The target was an HMA domain-containing protein from Neisseriaceae.

Target sequence: MSQSKMTITGLSNKADADKVAENTASVVGVKFVNVNYEQGFAIITHGDDFDAEAFKAAVNNLGFTAA

Starting antibody Fv, numbered sequentially along each chain: VH: QVQLVESGGGLIQPGGSLRLSCAASGFEFSKYFMSWVRQAPGKGLEWVSVIYVDGDTYYADSVKGRFTISRDNSKNTLYLQMNSLRAEDTAVYYCARAYPGGLGFRYWGQGTLVTVSS VL: QSALTQPPSASGSPGQSVTISCTGTSSDDDELEFISWYQQHPGKAPKLMIYENDERPSGVPDRFSGSKSGNTASLTVSGLQAEDEADYYCSSVKVLEMKVVFGGGTKLTVL

This is the structural model for those sequences.
């Protein structure tokens, strides 16, 4: 089990953070998503099969920007 | 609107098996982590198991090797197969959906009672 | 084992505040992560009151508040009302172990 950190821009409030967590939890390999909207990042707890590009795409589809 | 309805509880002898079901409605079932949480009569809450969207499963040590969590997304149904039942498995079993990010349980069923007794 | 410790009971009079503690076992690496609090009335399913240490779900009154300092989390119920009489459970997630733990519960009595 590993953790990755991703920068996410465009988050304004807790509702945005919860939206990201809810809509990225179904990405392959994701087990836990902790989103900090105040500092603009997510910590993802995931397995070895984590699809980081699918995660970024899910965030981008919500109107935020993942790096 | 979110509803979780457990069924399949009953009286069983030690060593027996039961399968619990949880019918889900009011949300896109296939996109959520699902858990079982149990509560022995007069006691506290105990997490039992979780199934992730990718099908990975995790168990409390007290049930590992005896219980199997599963889901059928086409039927919006969560299952718990309980084998080699013991008296200490006697509890109300709740089906629960995790809050965003997999933390906390915002939606709960009303539970189904499993009694393991001679 | 790594149970969360809660006082078995707490009490207060209507209009007062009560704080219920939730303490992890002694390890510094067991600092409480992503604490949730649940209210349970007799015969009912638990209801989520606090998630992620101090966030309230929609529909939970703001007189319920959560906090965390080190290895101790707290639920504060202010402006106590008769309907607050219930059992309260804390919960933590061991994220790298994929395990959820609950405290033993606190019976809150409104005098």
């Amino acid at each position: 089990m590993s953790q990755s950190k991703m920068t996410i821009t465009g988050l304004s409030n807790k509702a945005d953070a919860d939206k990201v967590a809810e809509n990225t939890a179904s990405v392959v390999g994701v087990k836990f998503v902790n989103v900090n909207y105040e500092q603009g990042f997510a910590i993802i707890t995931h397995g070895d099969d984590f699809d980081a590009e699918a995660f970024k795409a899910a965030v981008n589809n919500l109107g935020f920007t993942a790096a | 609107q979110v509803q979780l309805v457990e069924s399949g509880g009953g009286l069983i002898q030690p060593g027996g098996s039961l399968r619990l079901s949880c019918a889900a409605s009011g949300f896109e079932f296939s996109k959520y982590f699902m858990s079982w949480v149990r509560q022995a009569p007069g006691k506290g809450l105990e997490w039992v198991s979780v199934i992730y969207v990718d099908g990975d499963t995790y168990y409390a040590d007290s049930v590992k090797g005896r219980f199997t969590i599963s889901r059928d997304n086409s039927k919006n149904t969560l299952y718990l197969q309980m084998n080699s039942l013991r008296a200490e498995d006697t509890a109300v079993y709740y089906c629960a959906r995790a809050y965003p990010g997999g933390l906390g349980f915002r939606y709960w069923g009303q539970g189904t009672l499993v009694t393991v007794s001679s | 084992q790594s149970a969360l410790t809660q006082p078995p009971s707490a009490s207060g009079s209507p209009g007062q505040s009560v704080t219920i503690s939730c303490t992890g076992t002694s390890s510094d690496d067991d600092e409480l992560e992503f604490i949730s609090w649940y209210q349970q009335h007799p015969g009912k399913a638990p209801k989520l009151m606090i998630y992620e240490n101090d966030e309230r779900p929609s529909g939970v009154p703001d007189r319920f508040s959560g906090s965390k300092s080190g290895n101790t989390a707290s639920l504060t119920v202010s402006g106590l009302q008769a309907e607050d009489e219930a059992d309260y459970y804390c919960s933590s997630v061991k994220v790298l172990e994929m395990k959820v733990v609950f405290g033993g519960g606190t019976k809150l009595t409104v005098l």

All structures and outcomes described here were computed from models of the binding interface, not measured.

In the first trial, heavy-chain F33T/Y99M improved predicted binding. Phe33 had rested against target Ala25 and Lys31, while Tyr99 only grazed target Asp18, and neither replacement kept a steady contact. The gains appeared elsewhere: heavy-chain Tyr52 reached target Phe32, heavy-chain Val53 met target Ala25, and light-chain Glu31 formed a backbone hydrogen bond with target Gln3. Removing the two rings may have let the loops settle differently. This design became the incumbent.

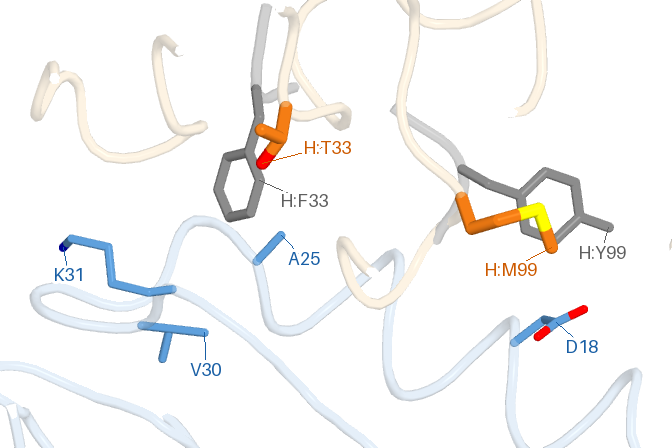
Heavy-chain F33T/Y99M beside target Asp18, Ala25, Val30 and Lys31, with old side chains in gray, new ones in orange and target residues in blue. Throughout, dashed lines are the polar contacts of just the one model drawn; some don't hold up in repeat predictions, and the text doesn't count them.

Heavy-chain K31R/light-chain V95P left predicted binding essentially unchanged. Arginine preserved the lysine's hydrogen bond to target Asn23, though not its contact with Glu22, and proline lay against target Phe32 and Thr45 much as valine had. With such similar contacts on offer, the incumbent stayed.

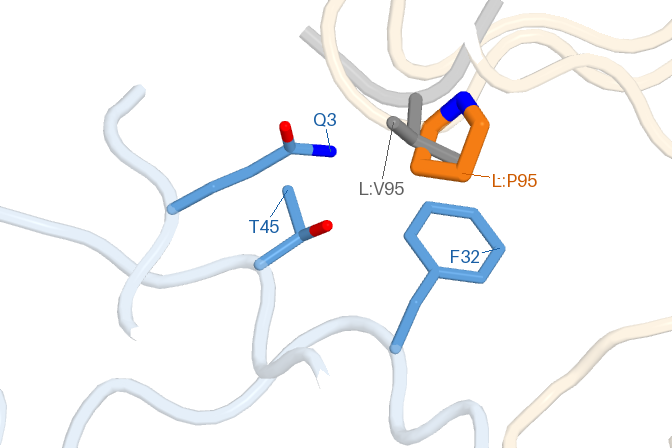
Light-chain V95P with target Gln3, Phe32 and Thr45.

The next trial, heavy-chain Y58W/P100L, was predicted to weaken binding sharply. Pro100, in CDR-H3, had sat against a target helix at Asp18, Ala21 and Glu22. Leucine kept the acidic neighbors but lost Ala21, suggesting that the compact, rigid ring suited this surface better. Tryptophan at position 58 only brushed target Met1, gaining nothing from its extra bulk.

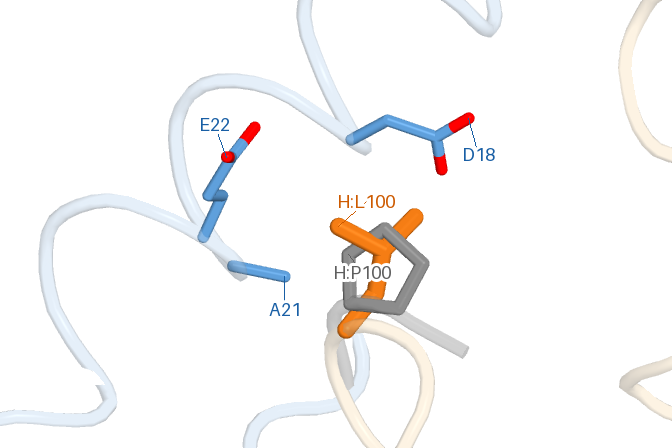
Heavy-chain P100L with target Asp18, Ala21 and Glu22.

With heavy-chain Y32I/Y52R, predicted binding was greatly reduced. Tyr32 had both touched and hydrogen-bonded to target Glu22, and isoleucine did neither. Arg52 found a hydrogen bond to the backbone of target Lys31 but gave up the tyrosine's contact with Phe32. It also brought a positive charge next to that lysine, which may have added to the cost.

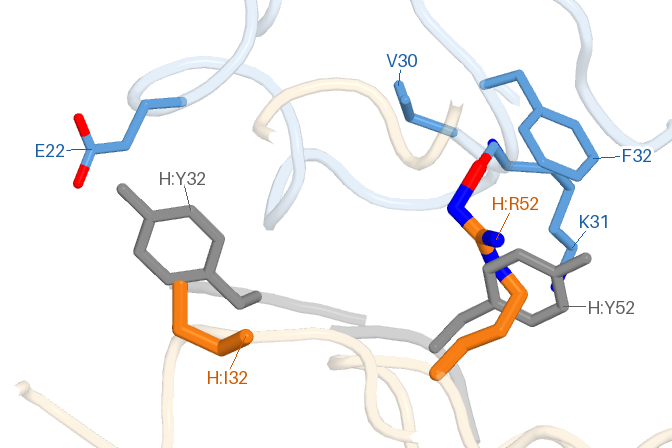
Heavy-chain Y32I/Y52R with target Glu22, Val30, Lys31 and Phe32.

Heavy-chain D56E/P100E, combined with light-chain L96R, also reduced predicted binding substantially. Glu56 retained the salt bridge to target Lys31 but came close to the like charge of target Asp49. Glu100 lost target Ala21 and put another carboxylate beside target Asp18, while Arg96 abandoned the leucine's contacts with target Met1 and Ser2. Any of these could have contributed.

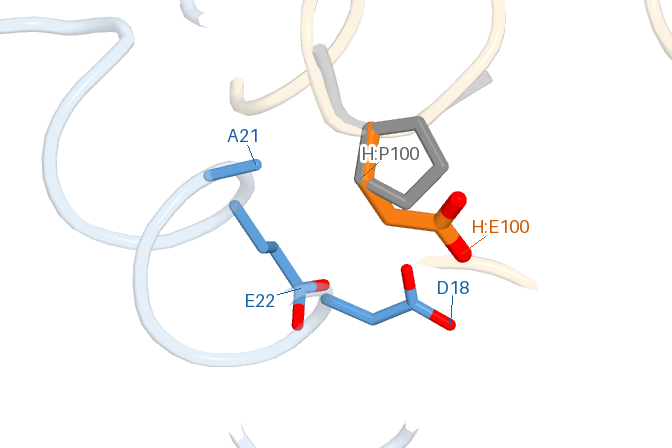
Heavy-chain P100E with target Asp18, Ala21 and Glu22.

Light-chain E31D/V95P made no appreciable difference to predicted binding. The shorter Asp31 lost the contact with target Ile43 and the backbone hydrogen bond to target Gln3, and Pro95 again reproduced the valine's contacts. The interactions of light-chain Glu31 therefore seemed dispensable.

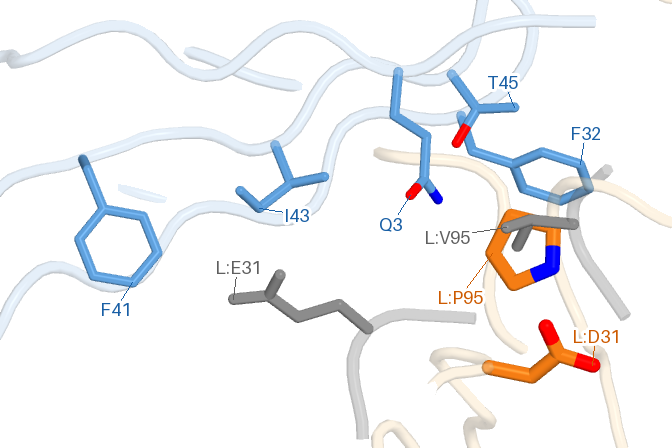
Light-chain E31D/V95P with target Gln3, Phe32, Phe41, Ile43 and Thr45.

Heavy-chain G101F/light-chain F34T was predicted to weaken binding. Gly101 had made a backbone-to-backbone hydrogen bond with Val33 on a target strand. Phenylalanine lost this bond and leaned against the helix at Asp18 and Ala21 instead, perhaps because a close approach to the strand left no room for a side chain. Thr34 dropped the contact with target Asn34, and heavy-chain Tyr32 let go of target Glu22.

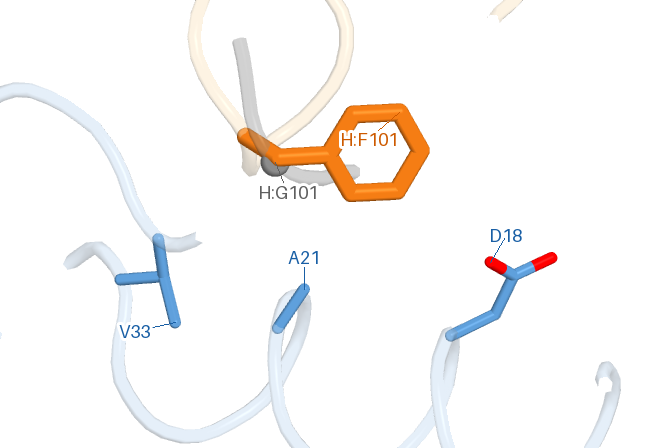
Heavy-chain G101F with target Asp18, Ala21 and Val33.

Predicted binding was reduced by heavy-chain V53I/L103P as well. Ile53 still touched target Ala25 and Ser26, and Pro103 still met target Phe32, so the direct contacts did not explain the result. Proline may have constrained CDR-H3 unfavorably. The incumbent remained the design from the first trial.

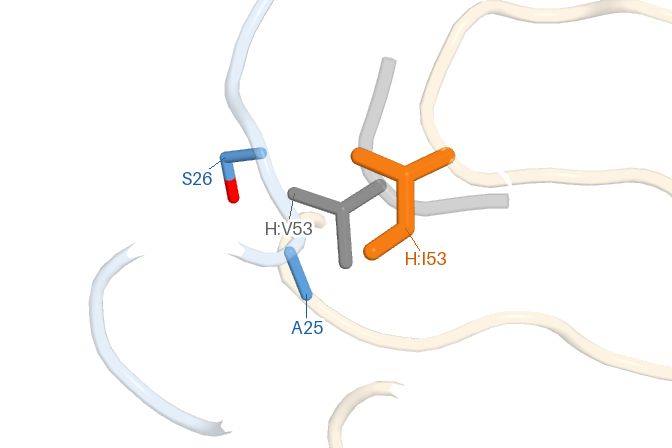
Heavy-chain V53I with target Ala25 and Ser26.

Heavy-chain K31R/T33W/V53T was predicted to strengthen binding. Where Thr33 had made no steady contact, tryptophan spread across target Ala25, Val30, Lys31 and Phe32 and hydrogen-bonded to the backbone of Ala25. An indole suits such a site, offering a broad nonpolar face and an NH donor that the original phenylalanine lacked. Arg31 kept the bond to target Asn23, and Thr53 retained Ser26 but not Ala25. Heavy-chain Tyr52 gained a hydrogen bond to the backbone of target Lys31, while heavy-chain Tyr32 lost its hold on Glu22. Trp33 was the likeliest source of the gain, although it was not tested alone, and all three substitutions passed into the new incumbent.

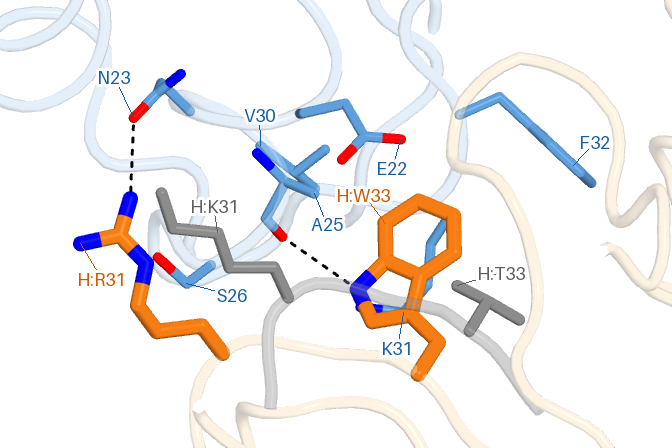
Heavy-chain K31R/T33W with target Glu22, Asn23, Ala25, Ser26, Val30, Lys31 and Phe32.

Against this design, heavy-chain T53N/D56G markedly reduced predicted binding. Asn53 still touched target Ser26, but glycine removed both the salt bridge and the side-chain contact that Asp56 had made with target Lys31. Nearby, heavy-chain Asp54 lost its hydrogen bond to the backbone of target Gly29. Loosening the grip of CDR-H2 around the lysine was a plausible cause.

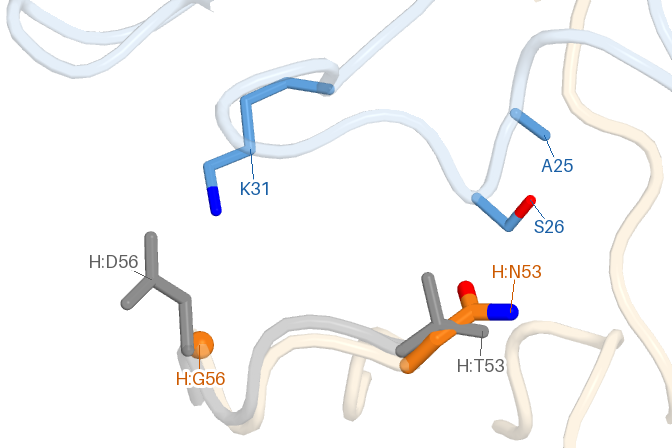
Heavy-chain T53N/D56G with target Ala25, Ser26 and Lys31.

Heavy-chain Y32K/P100G/G101F was predicted to weaken binding severely. Lys32 did form a salt bridge with target Glu22, but Gly100 gave up the proline's fit against target Ala21, Glu22 and Ala25, along with its backbone hydrogen bond to Val33. Phe101 again turned to the helix, losing the glycine's backbone bond to target Asn34. The new charge pair apparently could not make up for detaching CDR-H3 from the strand.

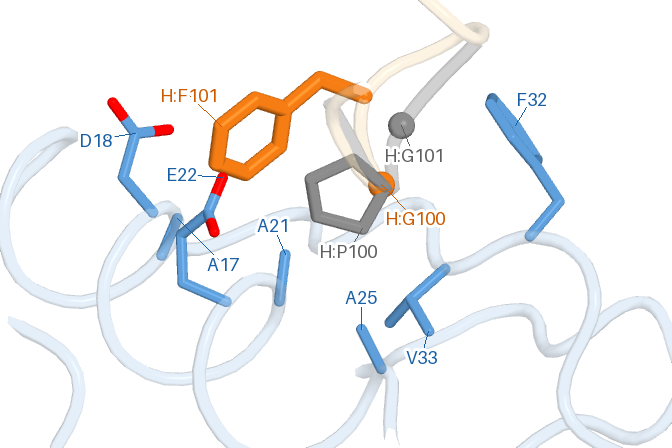
Heavy-chain P100G/G101F with target Ala17, Asp18, Ala21, Glu22, Ala25, Phe32 and Val33.

Light-chain F34T/V95K improved predicted binding. Lys95 kept the valine's contact with target Phe32 and added a hydrogen bond to target Asn34, a good use of a long aliphatic stem with a polar tip. Thr34 made no steady contact, but removing the phenylalanine from beside that same asparagine may have opened room for the lysine. Light-chain Glu31 and Leu96 also engaged target Gln3. Since F34T had earlier been part of a design with weaker predicted binding, its value may depend on its partner. Both substitutions were carried forward in the incumbent.

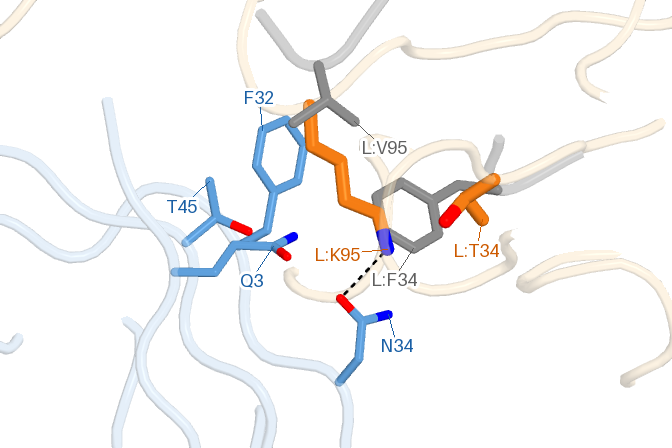
Light-chain F34T/V95K with target Gln3, Phe32, Asn34 and Thr45.

A large reduction in predicted binding followed heavy-chain Y52E/D56E. Both glutamates formed salt bridges with target Lys31, yet the tyrosine's hydrogen bond to that residue's backbone disappeared. The antibody also shifted on the target, and heavy-chain Trp33 lost Ala25 and Val30. Shape and backbone recognition seemed to matter more here than additional negative charge.

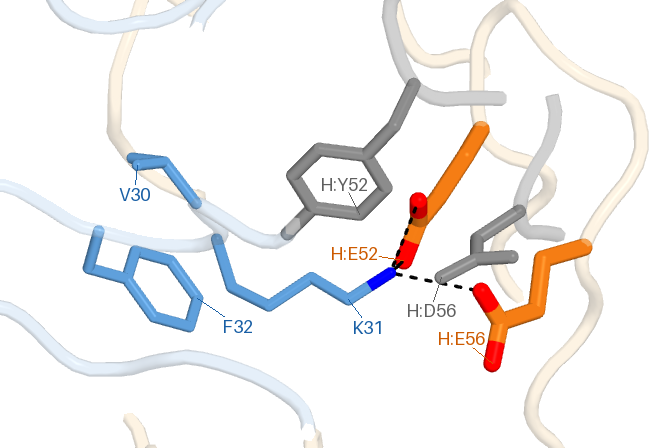
Heavy-chain Y52E/D56E with target Val30, Lys31 and Phe32.

Predicted binding was about the same with heavy-chain R31K/light-chain D30G. Lys31 only skimmed target Ser26, where arginine had made a backbone hydrogen bond, and light-chain position 30 had no steady contact in either form. The harmless return to lysine suggested that K31R had contributed little earlier. The incumbent kept its arginine.

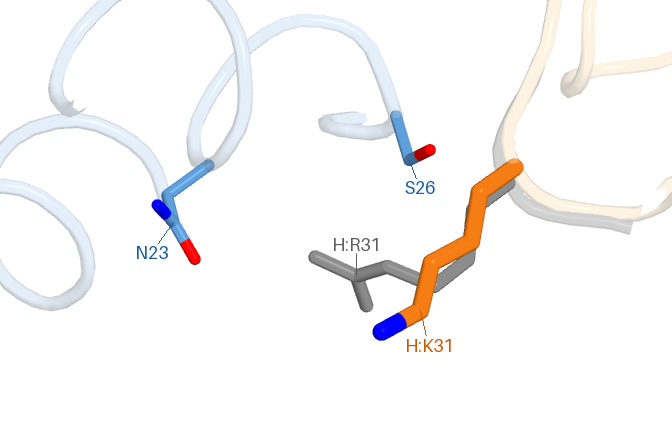
Heavy-chain R31K with target Asn23 and Ser26.

Light-chain L32Y/E55D likewise left predicted binding unchanged. Tyr32 made fuller contact with target Gln3 than leucine had, and Asp55 added a salt bridge to target Lys14. That lysine was already paired with light-chain Glu52, so another acid may have had little to add. Neither substitution was kept.

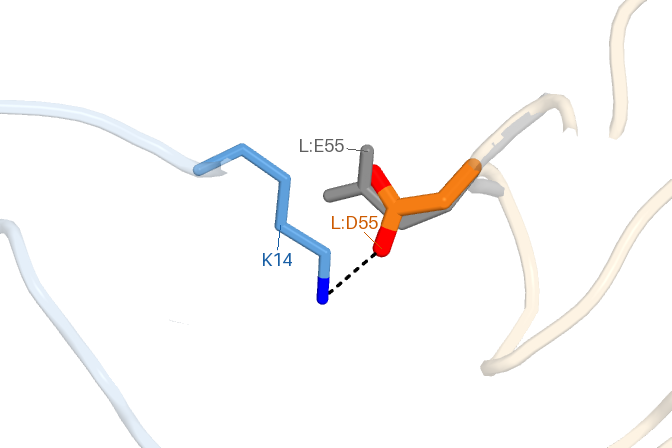
Light-chain E55D with target Lys14.

Heavy-chain R31L/T53R strongly reduced predicted binding. Leu31 lost the backbone hydrogen bond to target Ser26, and Arg53 made only glancing contact with that serine. Because lysine at position 31 had shed the same bond without penalty, the more telling change was that heavy-chain Trp33 again lost target Ala25 and Val30. The long arginine may have crowded it out of position.

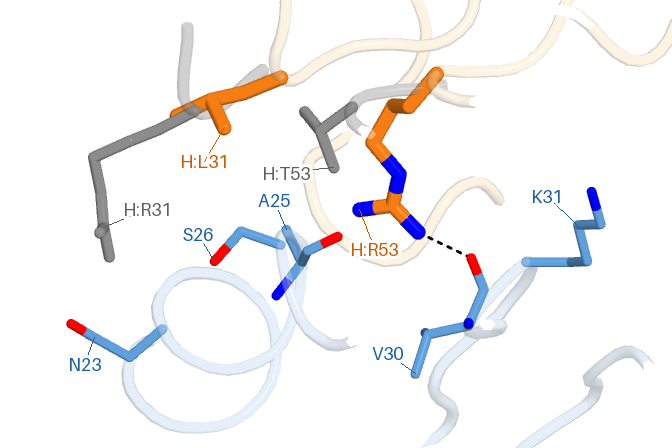
Heavy-chain R31L/T53R with target Asn23, Ala25, Ser26, Val30 and Lys31.

Heavy-chain L103M/light-chain L96Q had a neutral effect on predicted binding. Methionine, flexible and nonpolar, took over the leucine's contact with target Phe32. Gln96 traded contacts along target Met1, Ser2 and Gln3 for a hydrogen bond to the Met1 backbone, apparently an even exchange. The incumbent was retained.

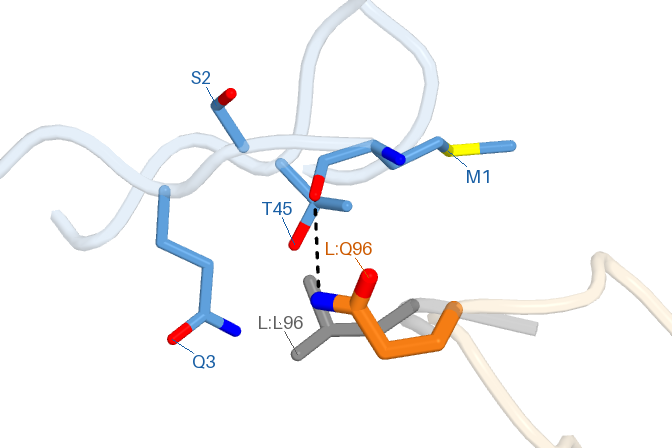
Light-chain L96Q with target Met1, Ser2, Gln3 and Thr45.

Heavy-chain L103W/light-chain L96F was predicted to weaken binding considerably. Trp103 still touched target Phe32, and Phe96 kept target Met1 and Gln3 but not Ser2. Around them, heavy-chain Pro100 lost target Ala21 and light-chain Lys95 lost its hydrogen bond to target Asn34. One or both rings were probably too bulky to fit without displacing neighboring residues.

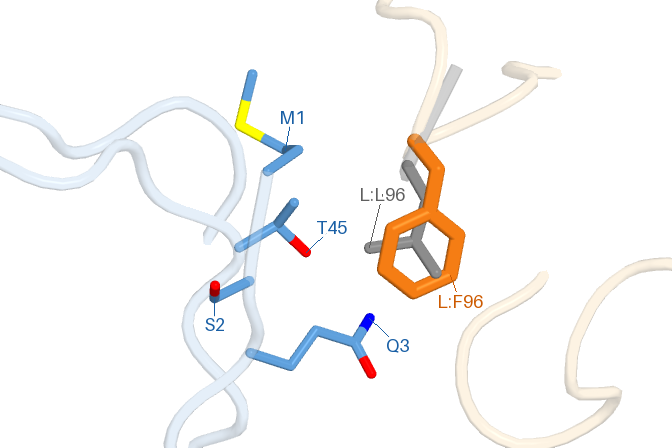
Light-chain L96F with target Met1, Ser2, Gln3 and Thr45.

The best design overall was thus the one from the light-chain F34T/V95K trial. It differed from the start by heavy-chain K31R/F33W/V53T/Y99M and light-chain F34T/V95K, its interface was modelled with confidence, and its predicted binding was greatly improved.

Final sequence: VH: QVQLVESGGGLIQPGGSLRLSCAASGFEFSRYWMSWVRQAPGKGLEWVSVIYTDGDTYYADSVKGRFTISRDNSKNTLYLQMNSLRAEDTAVYYCARAMPGGLGFRYWGQGTLVTVSS VL: QSALTQPPSASGSPGQSVTISCTGTSSDDDELETISWYQQHPGKAPKLMIYENDERPSGVPDRFSGSKSGNTASLTVSGLQAEDEADYYCSSVKKLEMKVVFGGGTKLTVL

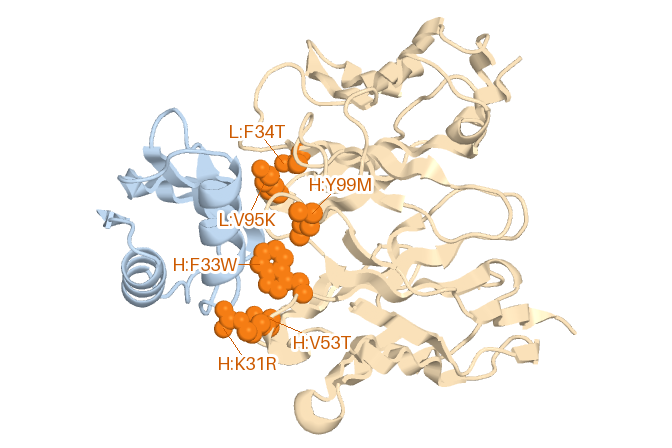
The whole final complex, with the target in pale blue, the antibody in pale orange and side chains that differ from the start as orange spheres.

Taken together, the predictions favored a binder that gripped the target strand from Lys31 to Asn34 and the adjacent helix at Ala21, Glu22 and Ala25. On the heavy chain, that meant tryptophan at position 33 to bridge helix and strand, with Tyr52 and the short acids Asp54 and Asp56 around target Lys31. Pro100 and Gly101 held the CDR-H3 backbone against target Val33 and Asn34, and leucine or methionine at position 103 covered target Phe32. On the light chain, the predictions favored Lys95 reaching target Asn34 alongside a small Thr34, while positions 30, 31, 32 and 55 tolerated the changes tried.

The predictions disfavored designs that replaced heavy-chain Tyr52, Asp56, Pro100 or Gly101, put arginine at heavy-chain position 53, or placed large rings at heavy-chain 103 and light-chain 96 together. Because substitutions were always made in combination, these individual assignments remained inferences. Extra salt bridges did not by themselves improve predicted binding, and the favored designs were those that combined a close fit with hydrogen bonds to the target's backbone.